Design review: a minibinder for a deazaflavin-dependent oxidoreductase

The target was a bacterial nitroreductase family deazaflavin-dependent oxidoreductase.

Target sequence: MSDESAAAIRQERDWTTHHREMYLRSGGTAGHVMDIRDVGGHRFTTHCLIRVKGRKSGRTQIVPLIYGSIGGEIVIVASRAGADQHPEWYLNIRAGDHVDVQVATQAFRASWREPEGEERHRIWDYMARVFPPYLNYQKATTRHIPVVMLTPGESIDVFTEADLQS

Starting binder: MKKEIRERNKKELDRLLDELIEQFPEGSPGRLRFEALFFDVYNEFGYAGEDDEEVNRQIGAKIARIRRLLRRERRRRRRRRR

Here is the predicted structure of the unmutated complex.
Amino acid sequence: MSDESAAAIRQERDWTTHHREMYLRSGGTAGHVMDIRDVGGHRFTTHCLIRVKGRKSGRTQIVPLIYGSIGGEIVIVASRAGADQHPEWYLNIRAGDHVDVQVATQAFRASWREPEGEERHRIWDYMARVFPPYLNYQKATTRHIPVVMLTPGESIDVFTEADLQS
Amino acid sequence: MKKEIRERNKKELDRLLDELIEQFPEGSPGRLRFEALFFDVYNEFGYAGEDDEEVNRQIGAKIARIRRLLRRERRRRRRRRR
Repeated sequence: MSDESAAAIRQERDWTTHHREMYLRSGGTAGHVMDIRDVGGHRFTTHCLIRVKGRKSGRTQIVPLIYGSIGGEIVIVASRAGADQHPEWYLNIRAGDHVDVQVATQAFRASWREPEGEERHRIWDYMARVFPPYLNYQKATTRHIPVVMLTPGESIDVFTEADLQS
Repeated sequence: MKKEIRERNKKELDRLLDELIEQFPEGSPGRLRFEALFFDVYNEFGYAGEDDEEVNRQIGAKIARIRRLLRRERRRRRRRRR
């Protein structure tokens, strides 16, 4: 791996870690809207936090994700930047009964579903307008990148950094 | 023609976002309330298809409403600080 490639990977991990910290420490008053034009996104891009239990470790995973909103459902995409393997959070969602989601200063226990067929196609097109690089990610893999819809249910407390210790 | 309306809407929306950022600290209640309005417009702007003249007119109306609300809040905040 080149020195430039290693630095880029570290920078992306550092950015994501910082973003999660900002979101958690503020209780969601910061981190919800990010300017991500430098990676091909838009100036105004909304992000949620999801919280799931690791299917193997049992430990809490909290991940910041770009989301869209359609008819009261929250849309997230398991792109993993076009990698051939699904992201761990997606596998953790599928292994459990529920997923928790935080949108800005509100958090919910959510149910989830994976749209298929024509519905998935429409939602994918919408998410590709939310974050255009998804089109390139799909070209980079033969994996059919999942789209996940979250339906907020019961309100819960916003996520905290203490959650990461369990 | 449709492209011009959409580009004008985009420029105005971006300009109003600058005004929001300038007037309201990140995380403030005002900032959060206006961000919800901006999200609604950005969401519709990005998702409703570029060539629909009626949708683009409706987007323009929502932008004008945000502009009015931001200007009203700016005046109200200046008066209250006195």

All structures and outcomes described here were computed, and none was measured by experiment.

The first trial put glutamate in place of Phe39, in the binder's second helix, and the binder was expected to bind less tightly. The ring had rested against the target's Phe44, Thr46, Tyr67 and Ser69. The variant could not be placed reliably, perhaps because a charged group suited this partly aromatic patch poorly.

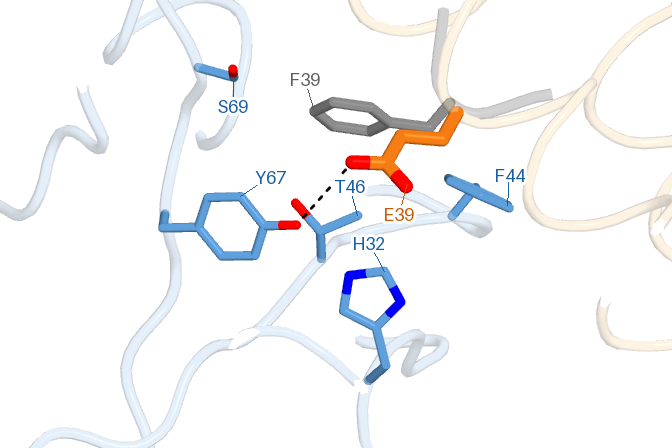
Glutamate in place of Phe39 near the target's Phe44, Thr46, Tyr67 and Ser69, with the old side chain gray, the new one orange and target residues blue. Only one of the repeated predictions is pictured each time, with dashes for its possible hydrogen bonds; the text counts only contacts that most of the models share.

Modelling suggested that serine in place of Asn43, on the same helix, greatly hindered recognition. Asparagine had hydrogen-bonded to the target's Tyr126 and Ser69 backbone. No dependable binding arrangement emerged, and serine was probably too short to bridge both partners.

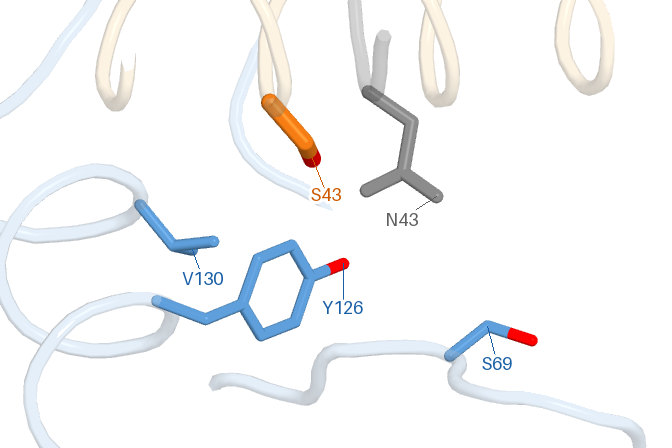
Serine in place of Asn43, with the target's Ser69, Tyr126 and Val130.

Asparagine in place of Gly27, in the loop between the helices, was predicted to leave the binder far less able to bind. Glycine had shared a backbone-to-backbone hydrogen bond with the target's Thr29. The variant's position was uncertain; the loop may have needed glycine's flexibility or small size.

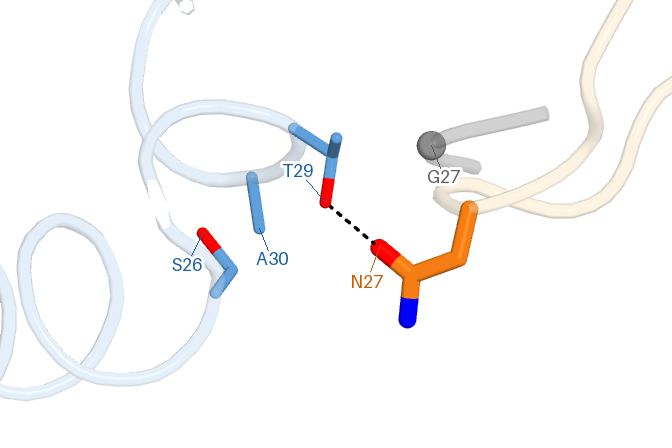
Asparagine in place of Gly27, with the target's Ser26, Thr29 and Ala30.

Against the best design so far, a variant with leucine in place of Tyr42 was computed to bind more weakly. This second-helix tyrosine had lain against the target's Phe44. With leucine the complex was poorly defined, suggesting that a smaller hydrophobic group could not substitute for the ring.

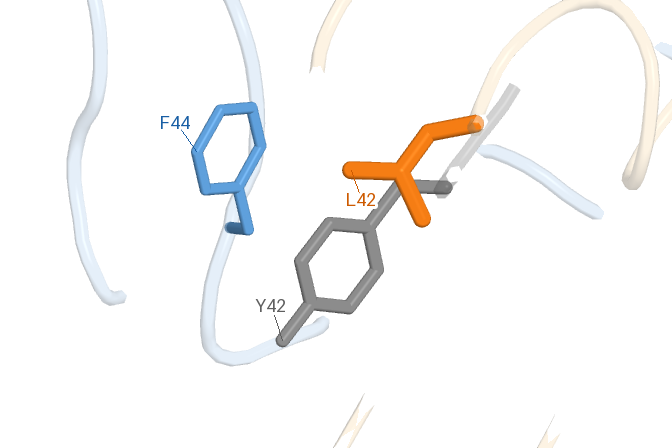
Leucine in place of Tyr42, with the target's Phe44.

With tyrosine in place of Phe38, predicted affinity sank far below that of the best design so far. Phe38, also on the second helix, was another partner of the target's Phe44. Adding just a hydroxyl left no trustworthy placement, possibly because the site lacked room or a polar partner for it.

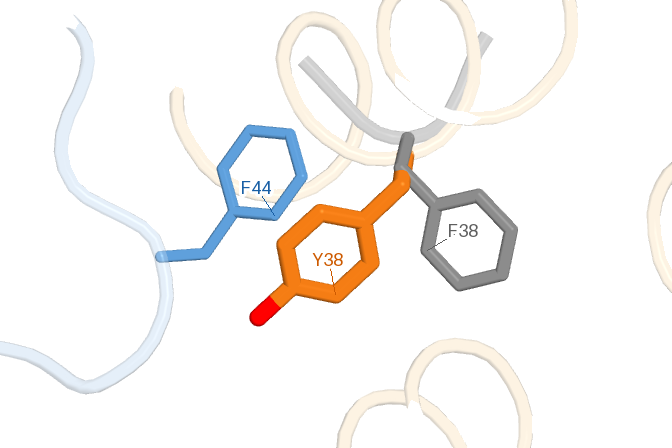
Tyrosine in place of Phe38, with the variant laid onto the earlier design's pose beside the target's Phe44.

With valine in place of Phe38, the binder was expected to bind less tightly. Again the docking was uncertain. Valine's short, branched side chain presumably could not cover the target's Phe44 as the ring had.

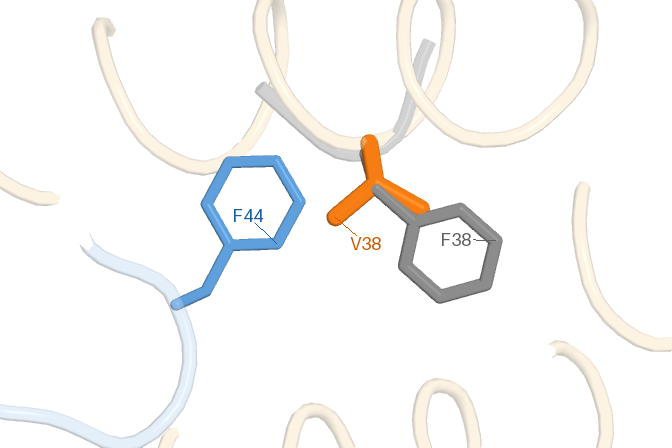
Valine in place of Phe38, with the target's Phe44.

The model suggested that leucine in place of Ala36, on the second helix, greatly enhanced recognition. Alanine had made no consistent contact, and leucine only grazed the target's His32. Elsewhere, however, the binder's Glu26 gained a hydrogen bond to the target's Gly31 backbone, its Gly27 backbone made a new one to Thr29, and its Leu32 moved from the target's Thr29 to Ala104. The larger side chain may have helped indirectly, by settling the neighbouring loop. This became the best design so far.

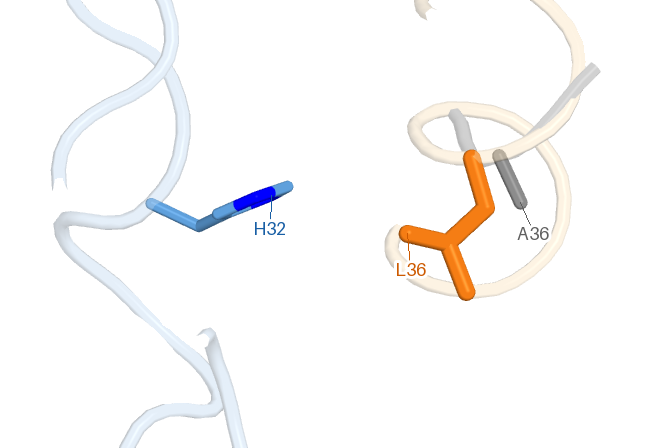
Leucine in place of Ala36, with the target's His32.

Asparagine in place of Ala48, farther along that helix, was predicted to leave the binder better able to bind. Alanine had touched the target's Tyr126, whereas asparagine had no lasting partner, and the binder's Gly27 lost its new hydrogen bond to the target's Thr29. The contacts did not explain the gain. The change was carried forward with Leu36, and the following trials built on both.

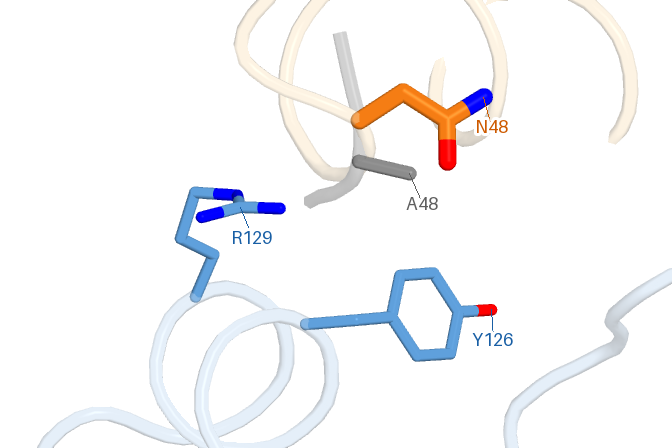
Asparagine in place of Ala48, with the target's Tyr126 and Arg129.

Compared with the best design so far, the variant with arginine in place of Tyr47 was computed to bind far more weakly. Arginine preserved this second-helix position's packing against the target's Tyr126 but lost its backbone hydrogen bond to Arg129. The binder's Glu35 also lost its hydrogen bond to the target's His32. A positive charge so near Arg129 may have been unfavorable.

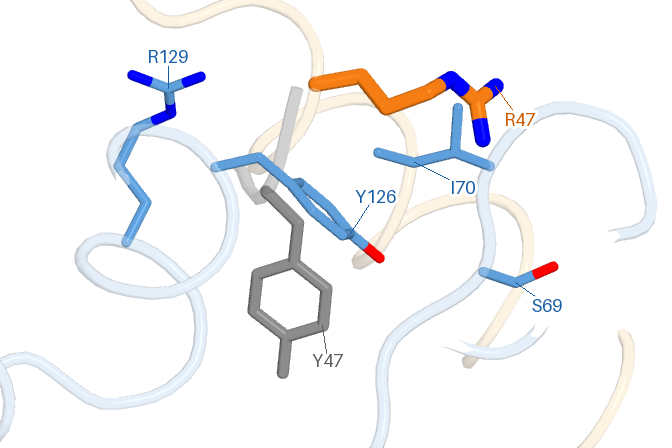
Arginine in place of Tyr47, with the old binder laid onto the new pose near the target's Tyr126 and Arg129.

With glutamine in place of Glu35, on the second helix, predicted affinity fell. Glutamine stayed against the target's Val33 and reached Phe44, but gave up the hydrogen bond to His32. The binder's Leu32 and Asn43 also stopped packing against the target's Ala104 and Tyr126, respectively. The charged carboxylate was probably the better partner for histidine.

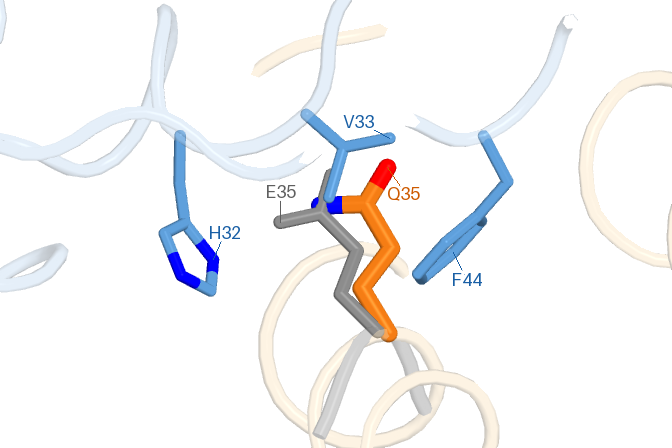
Glutamine in place of Glu35, with the target's His32, Val33 and Phe44.

With arginine in place of Leu17, in the first helix, the binder was expected to bind much less tightly. Leucine had nestled against the target's Arg43 and Phe44. The variant found no convincing position, plausibly because it traded a compact hydrophobic group for a long one that repelled Arg43.

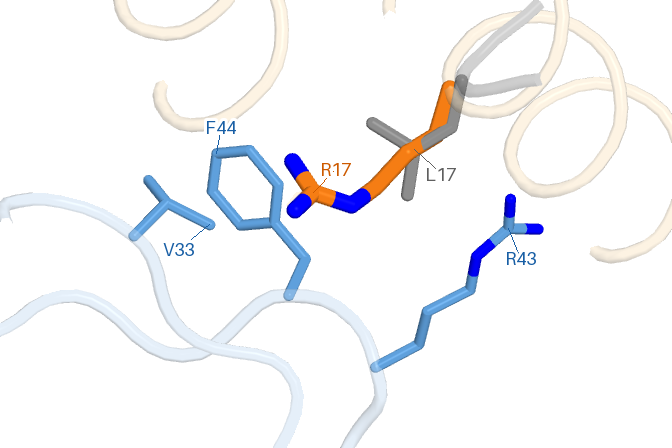
Arginine in place of Leu17, with the variant laid onto the earlier design's pose near the target's Val33, Arg43 and Phe44.

Modelling indicated that tyrosine in place of the adjacent Asp18 severely hindered recognition. The salt bridge to the target's Arg43 disappeared, tyrosine found no regular partner, and the binder shifted. New packing formed with the target's Val33, Phe44 and Ala104, but the binder's Leu17, Glu26 and Leu32 each lost a contact. The salt bridge had apparently helped hold the binder in register.

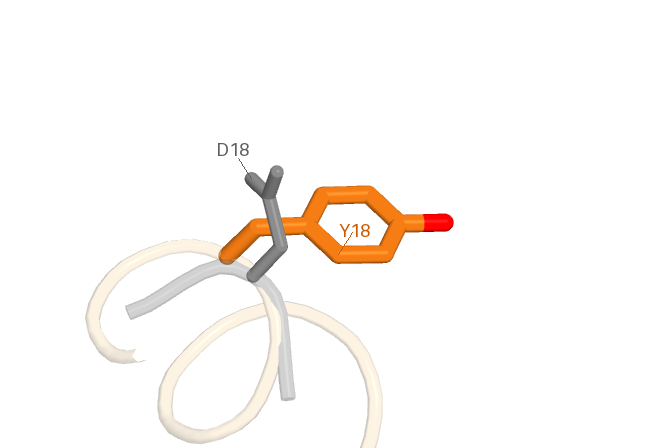
Tyrosine in place of Asp18, with the old binder laid onto the new pose and no target residue close enough to be drawn.

Valine in place of Tyr42 was predicted to leave the binder far less able to bind. Valine still touched the target's Phe44, but the binder moved, and its Glu26 and Glu35 lost their hydrogen bonds to the target's Gly31 and His32. Together with the leucine result, this suggested that the full ring helped seat the helix.

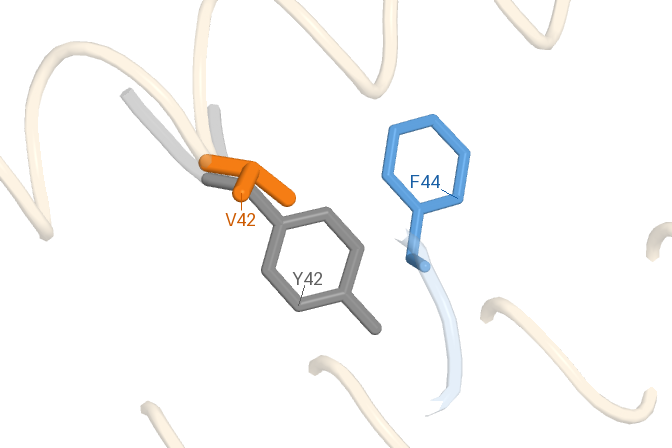
Valine in place of Tyr42, with the target's Phe44.

Set beside the best design so far, the variant with phenylalanine in place of Leu17 was computed to bind more weakly. The ring kept the target's Arg43 and Phe44 and added Val33, while the binder's Asp14 gained packing against Arg43. However, the binder's Leu32 traded the target's Ala104 and Thr105 for Thr29, and its Glu35 lost the hydrogen bond to His32. Extra bulk seemed to disturb the fit elsewhere.

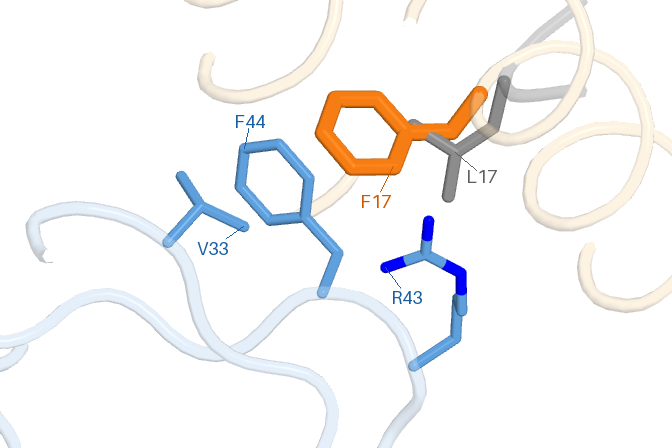
Phenylalanine in place of Leu17, with the target's Val33, Arg43 and Phe44.

With isoleucine in place of Leu32, on the second helix, predicted affinity stayed about level. Isoleucine retained the target's Ala104 and exchanged Thr105 for Thr29, so a similar hydrophobic group apparently served about as well. The best design so far kept its leucine.

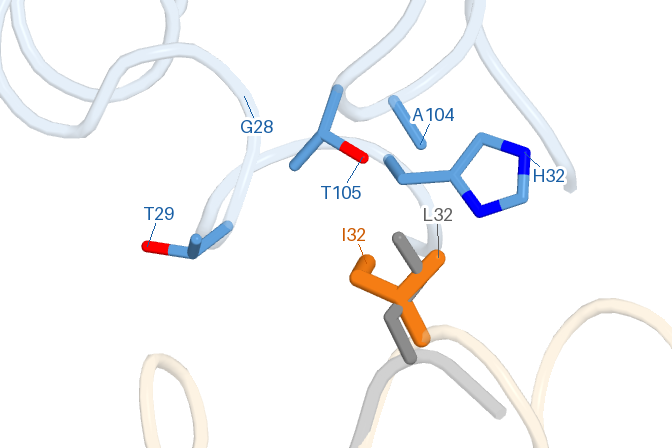
Isoleucine in place of Leu32, with the target's Thr29, Ala104 and Thr105.

With lysine in place of Glu26, in the loop, the binder was expected to bind much less tightly. Glutamate had lain against the target's Ala30 and hydrogen-bonded to the Gly31 backbone. Lysine merely brushed Ala30, Val33 and Met34, and its positively charged amine presumably could not replace a hydrogen-bond acceptor.

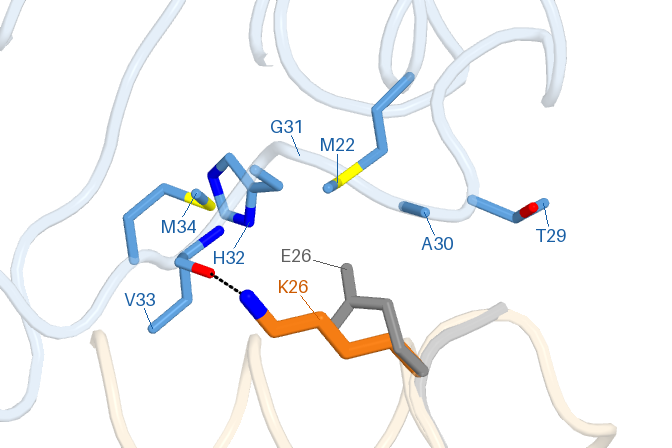
Lysine in place of Glu26, with the target's Ala30, Gly31, Val33 and Met34.

The model suggested that proline in place of Asp14 hindered recognition. A hydrogen bond from the binder's backbone to the target's Arg43 gave way to a faint contact. Proline may have distorted the first helix, and it also removed a negative charge near that arginine.

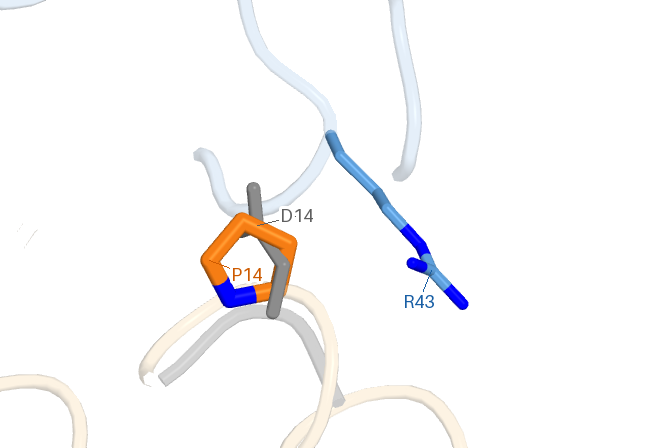
Proline in place of Asp14, with the target's Arg43.

Tyrosine in place of Phe38, now alongside Leu36 and Asn48, was predicted to leave the binder far less able to bind. The ring still met the target's Phe44, and the binder's Asn43 gained packing against Ser69, but its Arg6 came close to the target's like-charged Arg129. That repulsion may have contributed, although a poorly accommodated hydroxyl would account for both tyrosine trials.

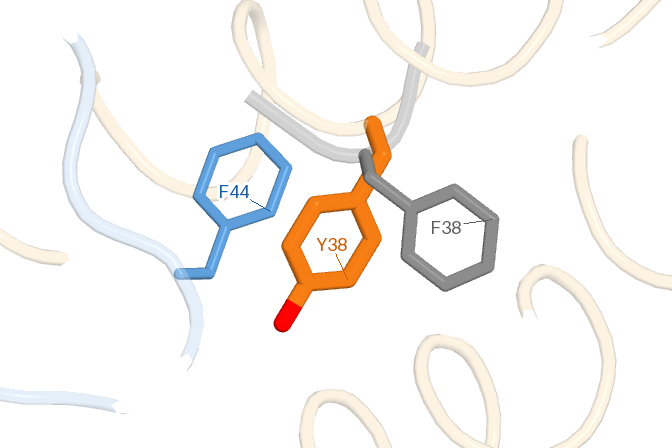
Tyrosine in place of Phe38, with the target's Phe44.

The best design overall carried leucine in place of Ala36 and asparagine in place of Ala48. It was predicted to bind far better than the starting binder, with a confidently modelled interface.

Final binder: MKKEIRERNKKELDRLLDELIEQFPEGSPGRLRFELLFFDVYNEFGYNGEDDEEVNRQIGAKIARIRRLLRRERRRRRRRRR

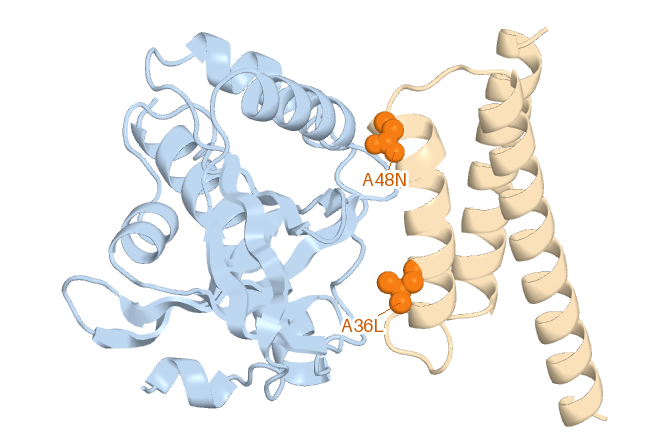
The whole final complex, with the target pale blue, the binder pale orange and the side chains that differ from the start as orange spheres.

The predictions favored a hydrophobic cluster around the target's Phe44, formed by the binder's Leu17, Phe38, Phe39 and Tyr42. Around it, they favored acidic side chains at binder positions 18, 26 and 35, facing the target's Arg43, Gly31 backbone and His32, with Asp14 also kept near Arg43. The binder's Asn43 bridged the target's Ser69 and Tyr126, with Tyr47 alongside. Glycine was preferred at binder position 27, and either leucine or isoleucine suited 32. Leu36 and Asn48 improved predicted binding with little or no direct contact.

The predictions argued against charge within the cluster, smaller side chains at 38, 42 or 43, a hydroxyl at 38, extra bulk at 17 and proline at 14. They also disfavored positive charge near the target's Arg43, Arg129 or Gly31, and new packing gained at the expense of the surrounding hydrogen bonds and salt bridge.